# Designing an antibody Fv against a putative zinc ribbon protein

The target is a putative zinc ribbon domain-containing protein from Enterobacterales.

Target sequence, whose residues are named without a prefix: MSQHEQFCQACGMPMSAPDAHSASDKYCAYCSDSNGNLKPWEEAVSGLANFLDSWQKVGPEEAQKRAKRYLTAMPAWAHKADE

Starting Fv, with heavy (H:) and light (L:) chains each numbered sequentially: VH: EVQLVESGGGLVQPGGSLRLSCAASGFTLSEFGMNWVRQAPGKGLEWVGEISSMAPHGTTHYAESVKGRFTISRDDSKNSLYLQMNSLKTEDTAVYYCARRPPLSDSSDNEEYLKNPWGQGTTVTVSS VL: DIVMTQTPLSLSVTPGQPASISCKSSQSFDNEKKLRFLNWVLQKPGQSPQRLIYELSNRASGVPDRFSGSGSGTDFTLKISRVEAEDVGVYYCMQNLGPLTFGQGTKLEIK

A model of the two together, with the target as the first chain:
Amino acid sequence: MSQHEQFCQACGMPMSAPDAHSASDKYCAYCSDSNGNLKPWEEAVSGLANFLDSWQKVGPEEAQKRAKRYLTAMPAWAHKADE
Amino acid sequence: EVQLVESGGGLVQPGGSLRLSCAASGFTLSEFGMNWVRQAPGKGLEWVGEISSMAPHGTTHYAESVKGRFTISRDDSKNSLYLQMNSLKTEDTAVYYCARRPPLSDSSDNEEYLKNPWGQGTTVTVSS
Amino acid sequence: DIVMTQTPLSLSVTPGQPASISCKSSQSFDNEKKLRFLNWVLQKPGQSPQRLIYELSNRASGVPDRFSGSGSGTDFTLKISRVEAEDVGVYYCMQNLGPLTFGQGTKLEIK
Repeated sequence: MSQHEQFCQACGMPMSAPDAHSASDKYCAYCSDSNGNLKPWEEAVSGLANFLDSWQKVGPEEAQKRAKRYLTAMPAWAHKADE
Repeated sequence: EVQLVESGGGLVQPGGSLRLSCAASGFTLSEFGMNWVRQAPGKGLEWVGEISSMAPHGTTHYAESVKGRFTISRDDSKNSLYLQMNSLKTEDTAVYYCARRPPLSDSSDNEEYLKNPWGQGTTVTVSS
Repeated sequence: DIVMTQTPLSLSVTPGQPASISCKSSQSFDNEKKLRFLNWVLQKPGQSPQRLIYELSNRASGVPDRFSGSGSGTDFTLKISRVEAEDVGVYYCMQNLGPLTFGQGTKLEIK
């Protein structure tokens, strides 16, 4: 195994961050459940959209679109871009 | 010296709103995951919700009992965490604490992380 | 959500005697990585909660060595080898493998 800085494959968060630790080596605490499995797509989109709208203030529909664009750039969600 | 100070509690009628604040000092709040935890009179501790650190984003998660009514936010310029509480119910009566998500230790000389202190709490009373 | 169930809910102990508090989780902590998310918190009378044990068995700063934590799977134990008057308060087991959840608390009193 090569030693590289590891990032959450679902959201890009550095796995070395103080609050990133989870049951998974691939997904951070915010992207995985207590067994280390990736959370459902709809939950990931909803959570990120709420965050984006809290400061961008674009409304829930546009925030969801932006959240989906961000997440589909990540390895875990790249397949969602093909819908 | 890591400190967390909650404020904004008070008496409110059912259906009302309150905004709680948590002022952090001795650390940069946005670098850590943060939680709100409450304690009803004579009861145990109950998780309310969390907000992740800022990098790459600050996502929030909530207990089912408050989802849709409570919103966690953060203002980095004030190093402060907030809990907006809407549509309050009598069962929301509690002391509300903010606390960092407990970090896992690395080889740390920083005893403040080992303490992982809680705030002093602010009391919310919801009654007619 | 992971449910944490504590027993007993209340404990009255003669000073100098041992005490033991049990915590059972609804999900198995079946590897060393998961066990690092098991904690104990103490709330002394009139105070905010404070960290007591972190990562299953490590004492927080300032916690006397008469406190010890252990366990595996779904079964966890906090032991106090010799209870002192300053130990009064409510003890909670807590996990942060998922969203934070707490046991119901165990109230420790001196007899």

Every structure and binding outcome here is a computed prediction, and none comes from a measurement.

## CDR-H3 and the loops around it

The first mutant, H:R101→I / L:K33→R / L:F37→Q, is predicted to bind more weakly than the starting design, which remains the current lead. In the lead, H:R101 in CDR-H3 hydrogen-bonds to the backbone of target D19. In CDR-L1, L:K33 rests on A23, hydrogen-bonds to the S24 backbone and forms a salt bridge with D25, while L:F37 lies against H21 and S22. Removing a hydrogen-bond donor and an aromatic ring could both matter, but the model cannot place the mutant reliably, so its contacts are unknown.

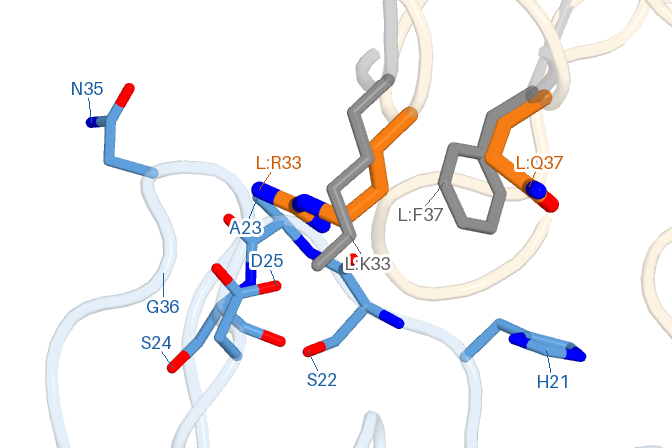
L:K33→R and L:F37→Q laid onto the earlier pose near target H21 to D25, with old side chains gray, new ones orange and target residues blue. Dashes in these pictures mark polar contacts in a single prediction; the text follows the consensus of the predictions, so the two can differ.

With H:P103→V, predicted binding is essentially unchanged. This CDR-H3 proline only grazes target P18, whereas valine sits more fully against it. The added nonpolar contact brings no clear benefit, and proline stays.

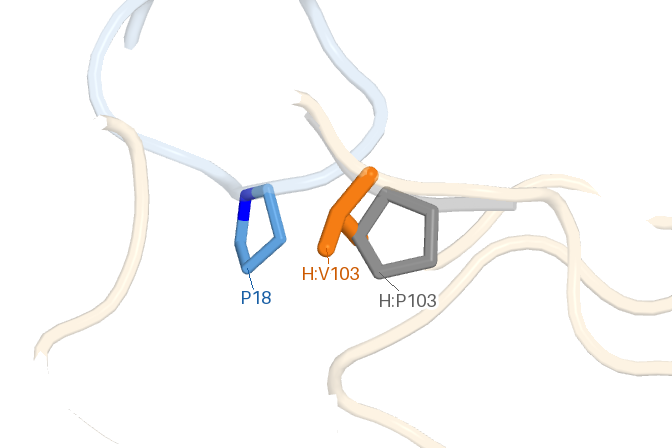
H:P103→V beside target P18.

H:S53→R / H:R101→Y / L:G98→T is predicted to diminish binding. In the current lead, H:S53 of CDR-H2 hydrogen-bonds to target D19 through both backbone and side chain, H:R101 holds the D19 backbone, and L:G98 in CDR-L3 brushes S34. No dependable pose emerges for the mutant. Arginine may look like a good partner for an aspartate, but it could be too long to replace a close-fitting serine. The other mutations may contribute too.

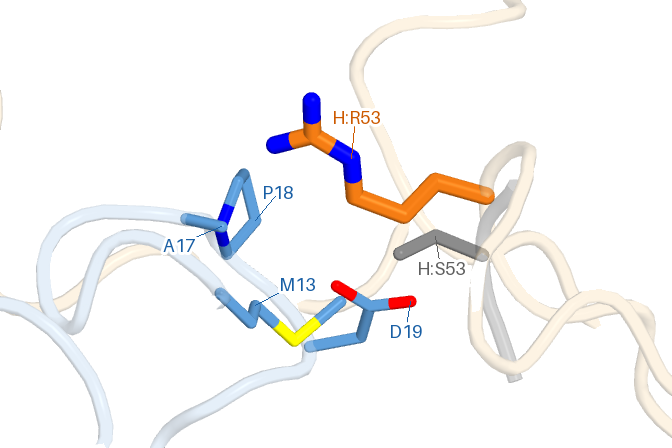
H:S53→R near target M13, A17, P18 and D19.

The modelled interface deteriorates sharply with H:I51→W / H:A55→S / L:F37→S. Neither CDR-H2 position does much directly in the current lead: H:I51 skims target Y30, and H:A55 has no lasting contact. The mutant's placement is uncertain. Serine probably cannot cover H21 and S22 as L:F37 does, and a bulky tryptophan might also distort CDR-H2.

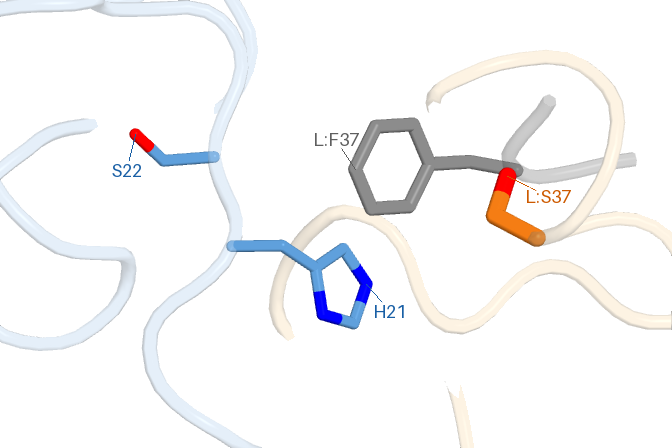
L:F37→S beside target H21 and S22.

## The polar contacts of CDR-L1

L:Q27→Y makes the Fv less likely to bind, by the model. The glutamine hydrogen-bonds to the backbone and side chain of target S34, and also to N35. With tyrosine, the model finds no convincing arrangement. A flexible amide that both donates and accepts hydrogen bonds seems to suit this polar loop better than a large ring with one hydroxyl.

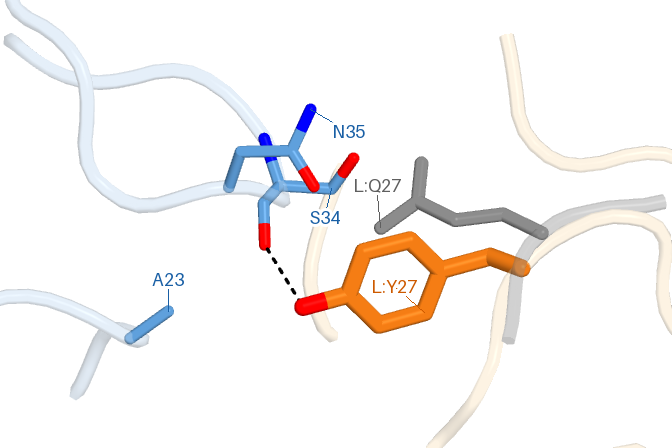
L:Q27→Y near target A23, S34 and N35.

L:K33→T leaves predicted binding about where it was, and the starting design is still the current lead. Threonine keeps the contact with target A23 but gives up the S24 hydrogen bond and the D25 salt bridge. Meanwhile, H:R101 gains a hydrogen bond to the H21 backbone, and L:K34 meets N35. These gains may compensate, or the salt bridge may be worth little, as is common where water competes for the charges.

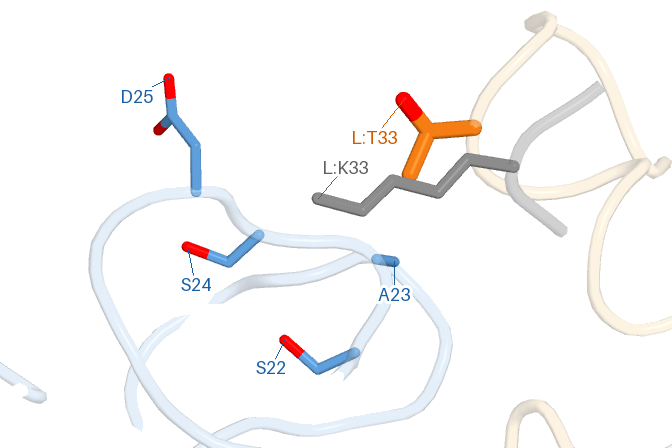
L:K33→T alongside target S22, A23, S24 and D25.

## The heavy-chain loops around target D19

H:A55→V / H:R101→K / H:L104→F is predicted to bind more tightly and becomes the current lead. In CDR-H2, valine just reaches target M13, where alanine had no steady partner. In CDR-H3, lysine trades arginine's hydrogen bond to the D19 backbone for light contact with D19 and Y30, and phenylalanine takes over from leucine against H21. Elsewhere, L:K33 slips off A23. An aromatic ring is a plausible partner for histidine, and valine adds nonpolar surface, but the gain can only be assigned to the set.

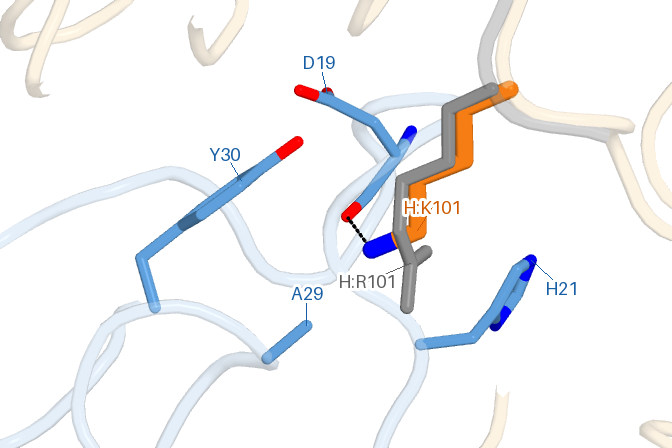
H:R101→K among target D19, H21, A29 and Y30.

Predicted binding is reduced by H:E31→L in CDR-H1. Glutamate lies at the fringe of target P18 and D19, and leucine keeps only a faint touch on P18. Across the interface, L:K33 regains A23 but loses its hydrogen bonds to the S22 and S24 backbones. The local contacts explain little, though the distant changes suggest a shift in how the Fv sits.

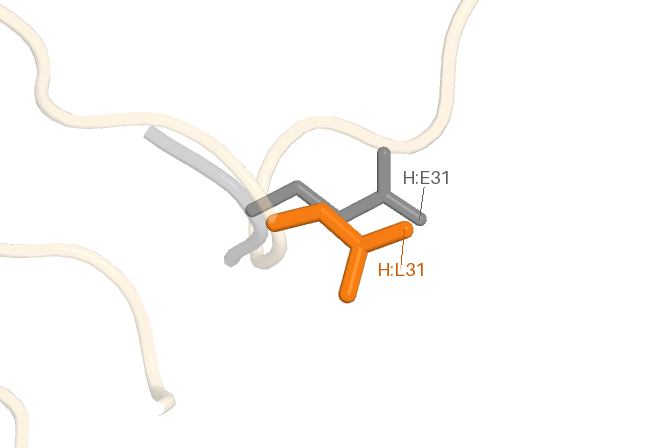
H:E31→L, with no target residue close enough to be drawn.

The next mutant, H:V55→M / H:P56→F / H:K101→R, is predicted to bind more weakly than the current lead. Its new contacts look attractive: methionine lies against target M13 and A17, and arginine forms a salt bridge with D19. Phenylalanine spreads over M13, D19, A20, C28 and Y30, where proline met C11 and M13. However, H:H57 loses C11, and L:K33 loses its bonds to the S22 and S24 backbones while settling against D25. Larger side chains may win local contacts at the expense of the fit elsewhere.

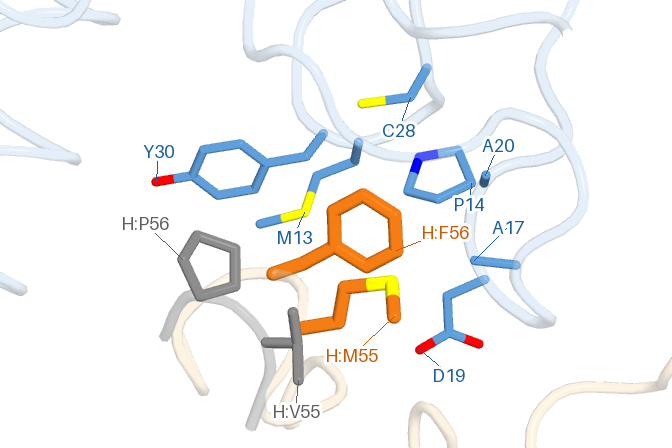
H:P56→F and H:V55→M near target M13, A17, D19, C28 and Y30, with the old binder laid onto the new pose.

With H:E31→G / H:H57→W / L:K33→Y, the Fv is far less likely to bind, by the model. In the current lead, H:E31 is marginal to the interface, H:H57 in CDR-H2 touches target C11, and L:K33 makes polar links to S22, S24 and D25. The mutant has no trustworthy pose to compare. Glycine could loosen CDR-H1, and either large ring could be hard to accommodate, but these effects cannot be separated.

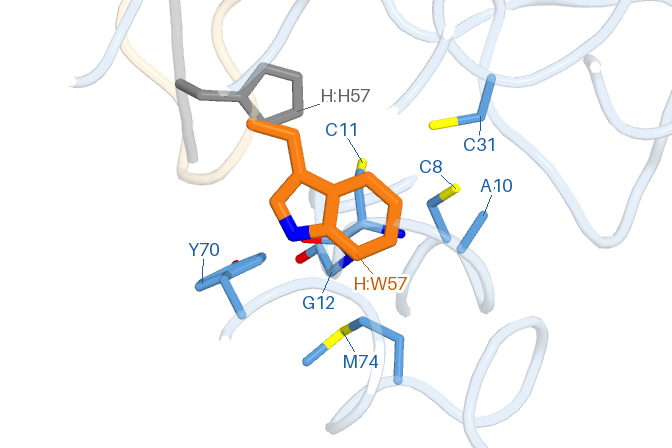
H:H57→W laid onto the earlier pose, near target C11, G12, Y70 and M74.

H:K101→L alone greatly reduces predicted binding. Lysine's contacts with target D19 and Y30 look slight, yet with leucine the model no longer settles on a binding mode. The earlier mutants carrying isoleucine or tyrosine here also lacked one, albeit alongside other mutations. A reasonable inference is that this position needs a positively charged hydrogen-bond donor near the acidic D19.

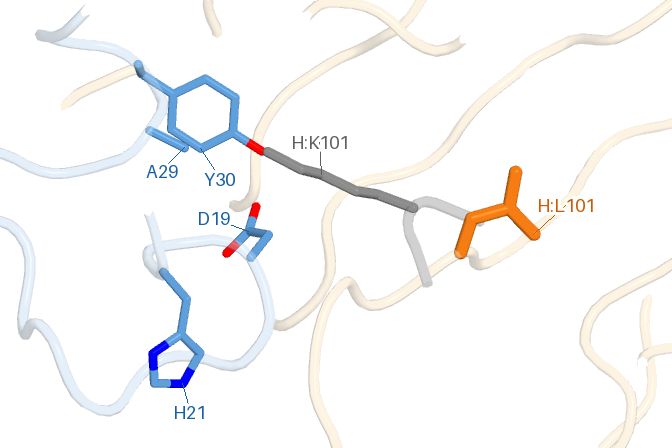
H:K101→L near target D19, H21, A29 and Y30.

## CDR-H2 and the base of CDR-H3

The modelled interface improves with H:H57→F, and this mutant becomes the current lead. Histidine rested on target C11, in a loop, whereas phenylalanine nestles against L48, F51 and Y70 in the target's helices. Its neighbour H:P56 also lets go of C11. A wholly nonpolar ring probably matches this patch of leucine and aromatic side chains better than a polar imidazole does.

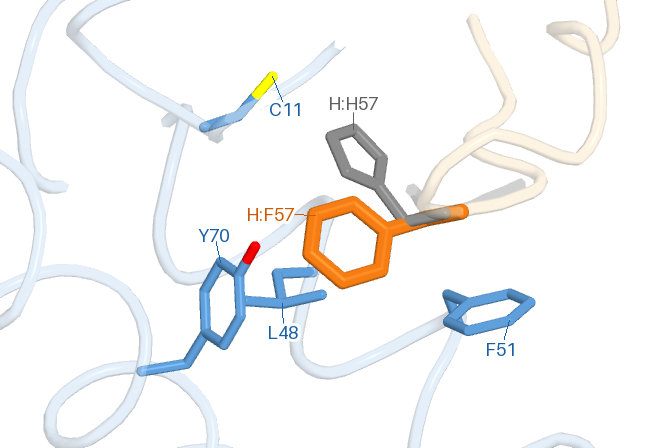
H:H57→F with target C11, L48, F51 and Y70.

H:N116→F, at the base of CDR-H3, is predicted to boost binding and is carried forward. Neither residue makes lasting contact with the target. The visible change is at H:K101, which gives up a hydrogen bond to Y30, lies against D19 and bonds to its backbone. The effect is presumably indirect, perhaps through the way phenylalanine supports the loop.

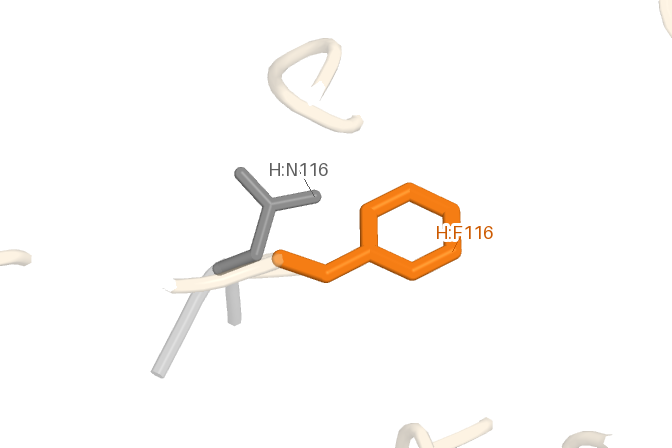
H:N116→F, with no target residue near enough to show.

## Both chains along target P18 to A23

L:F37→M in CDR-L1 is predicted to bind much more weakly than the current lead. Phenylalanine covers target H21 and S22, but methionine retains only H21, and nearby L:K34 loses A23. Hydrophobicity alone appears insufficient. A flat, rigid ring may be what seats this stretch of target loop, which also fits the earlier mutants containing glutamine or serine here.

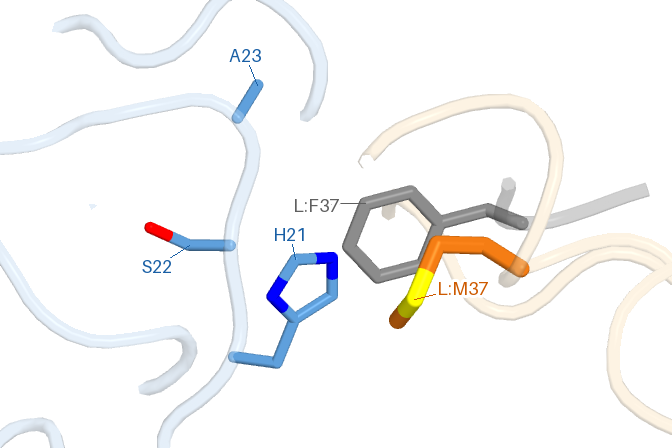
L:F37→M beside target H21, S22 and A23.

H:K101→R / H:P103→V / L:L100→Y makes the modelled interface deteriorate severely. Arginine stays against target D19 but lacks lysine's hydrogen bond to its backbone, although the backbone of H:G33 gains a bond to D19. Valine contacts P18 just as proline does, and neither leucine nor tyrosine at the CDR-L3 position steadily touches the target. Valine was neutral on the starting design, so suspicion leans toward the arginine or an indirect effect of the tyrosine.

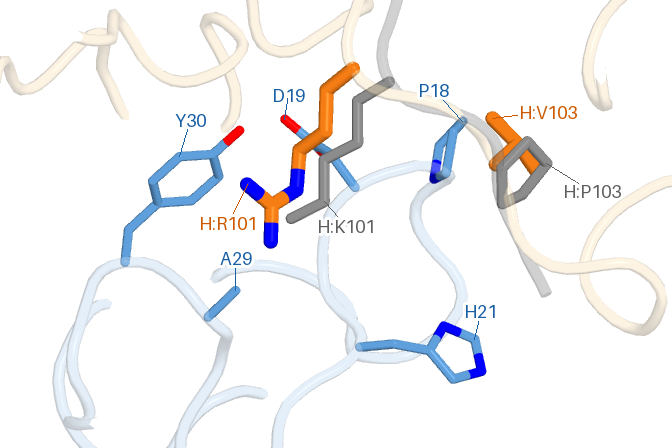
H:K101→R and H:P103→V near target P18, D19, H21 and Y30.

For H:V55→A / H:K101→R / H:F104→P, predicted binding is greatly reduced, and the current lead stands. Alanine preserves valine's contact with target P14, and proline still meets H21, though both offer less surface. Arginine again lacks the hydrogen bond to the D19 backbone while H:G33 gains one to D19, and L:K33 loses its bond to the S22 backbone. Proline may also reshape CDR-H3. Every return to arginine accompanies weaker predicted binding, but none tests that mutation alone.

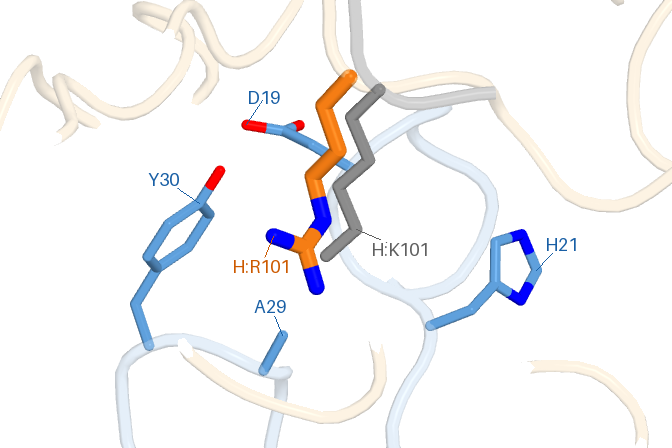
H:K101→R beside target D19, H21, A29 and Y30.

## The interface as a whole

The best design overall carries H:A55→V / H:H57→F / H:R101→K / H:L104→F / H:N116→F, with the light chain unchanged. It is predicted to bind far more tightly than the starting Fv, and the model has moderate confidence in its interface.

Final sequence: VH: EVQLVESGGGLVQPGGSLRLSCAASGFTLSEFGMNWVRQAPGKGLEWVGEISSMVPFGTTHYAESVKGRFTISRDDSKNSLYLQMNSLKTEDTAVYYCARKPPFSDSSDNEEYLKFPWGQGTTVTVSS VL: DIVMTQTPLSLSVTPGQPASISCKSSQSFDNEKKLRFLNWVLQKPGQSPQRLIYELSNRASGVPDRFSGSGSGTDFTLKISRVEAEDVGVYYCMQNLGPLTFGQGTKLEIK

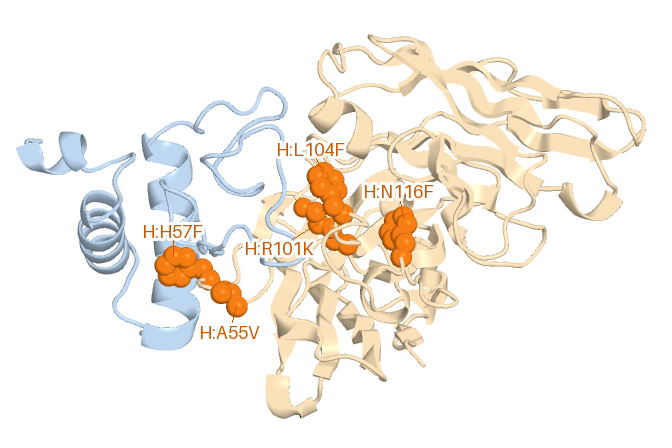
The whole final complex, with the target pale blue, the binder pale orange and the side chains that differ from the start as orange spheres.

The predictions favor a binder that grips the target loop from P18 to A23 with both chains. At D19, that means a small hydrogen-bonding residue like H:S53 and a positive donor like H:K101, with lysine tentatively preferred to arginine. Rings surround this polar centre: H:F32, H:P103 and H:Y113 meet P18, H:F104 meets H21, and L:F37 covers H21 and S22. Among these, the evidence for needing a ring is most direct at L:F37.

On the CDR-H2 side, the model favors a nonpolar aromatic, H:F57, against L48, F51 and Y70, with the compact H:V55 and H:P56 along G12 to P14. On the light-chain side, it favors the amide of L:Q27 at S34 and N35, while the salt bridge from L:K33 to D25 appears dispensable, at least in the starting design. It also prefers H:F116, away from the contact surface.

The predictions argue against leucine in place of H:K101 or H:E31, against removing the L:F37 ring, and against tyrosine in place of L:Q27. They also suggest caution about adding bulk to CDR-H2, where extra local contacts can come with the loss of hydrogen bonds elsewhere in the interface.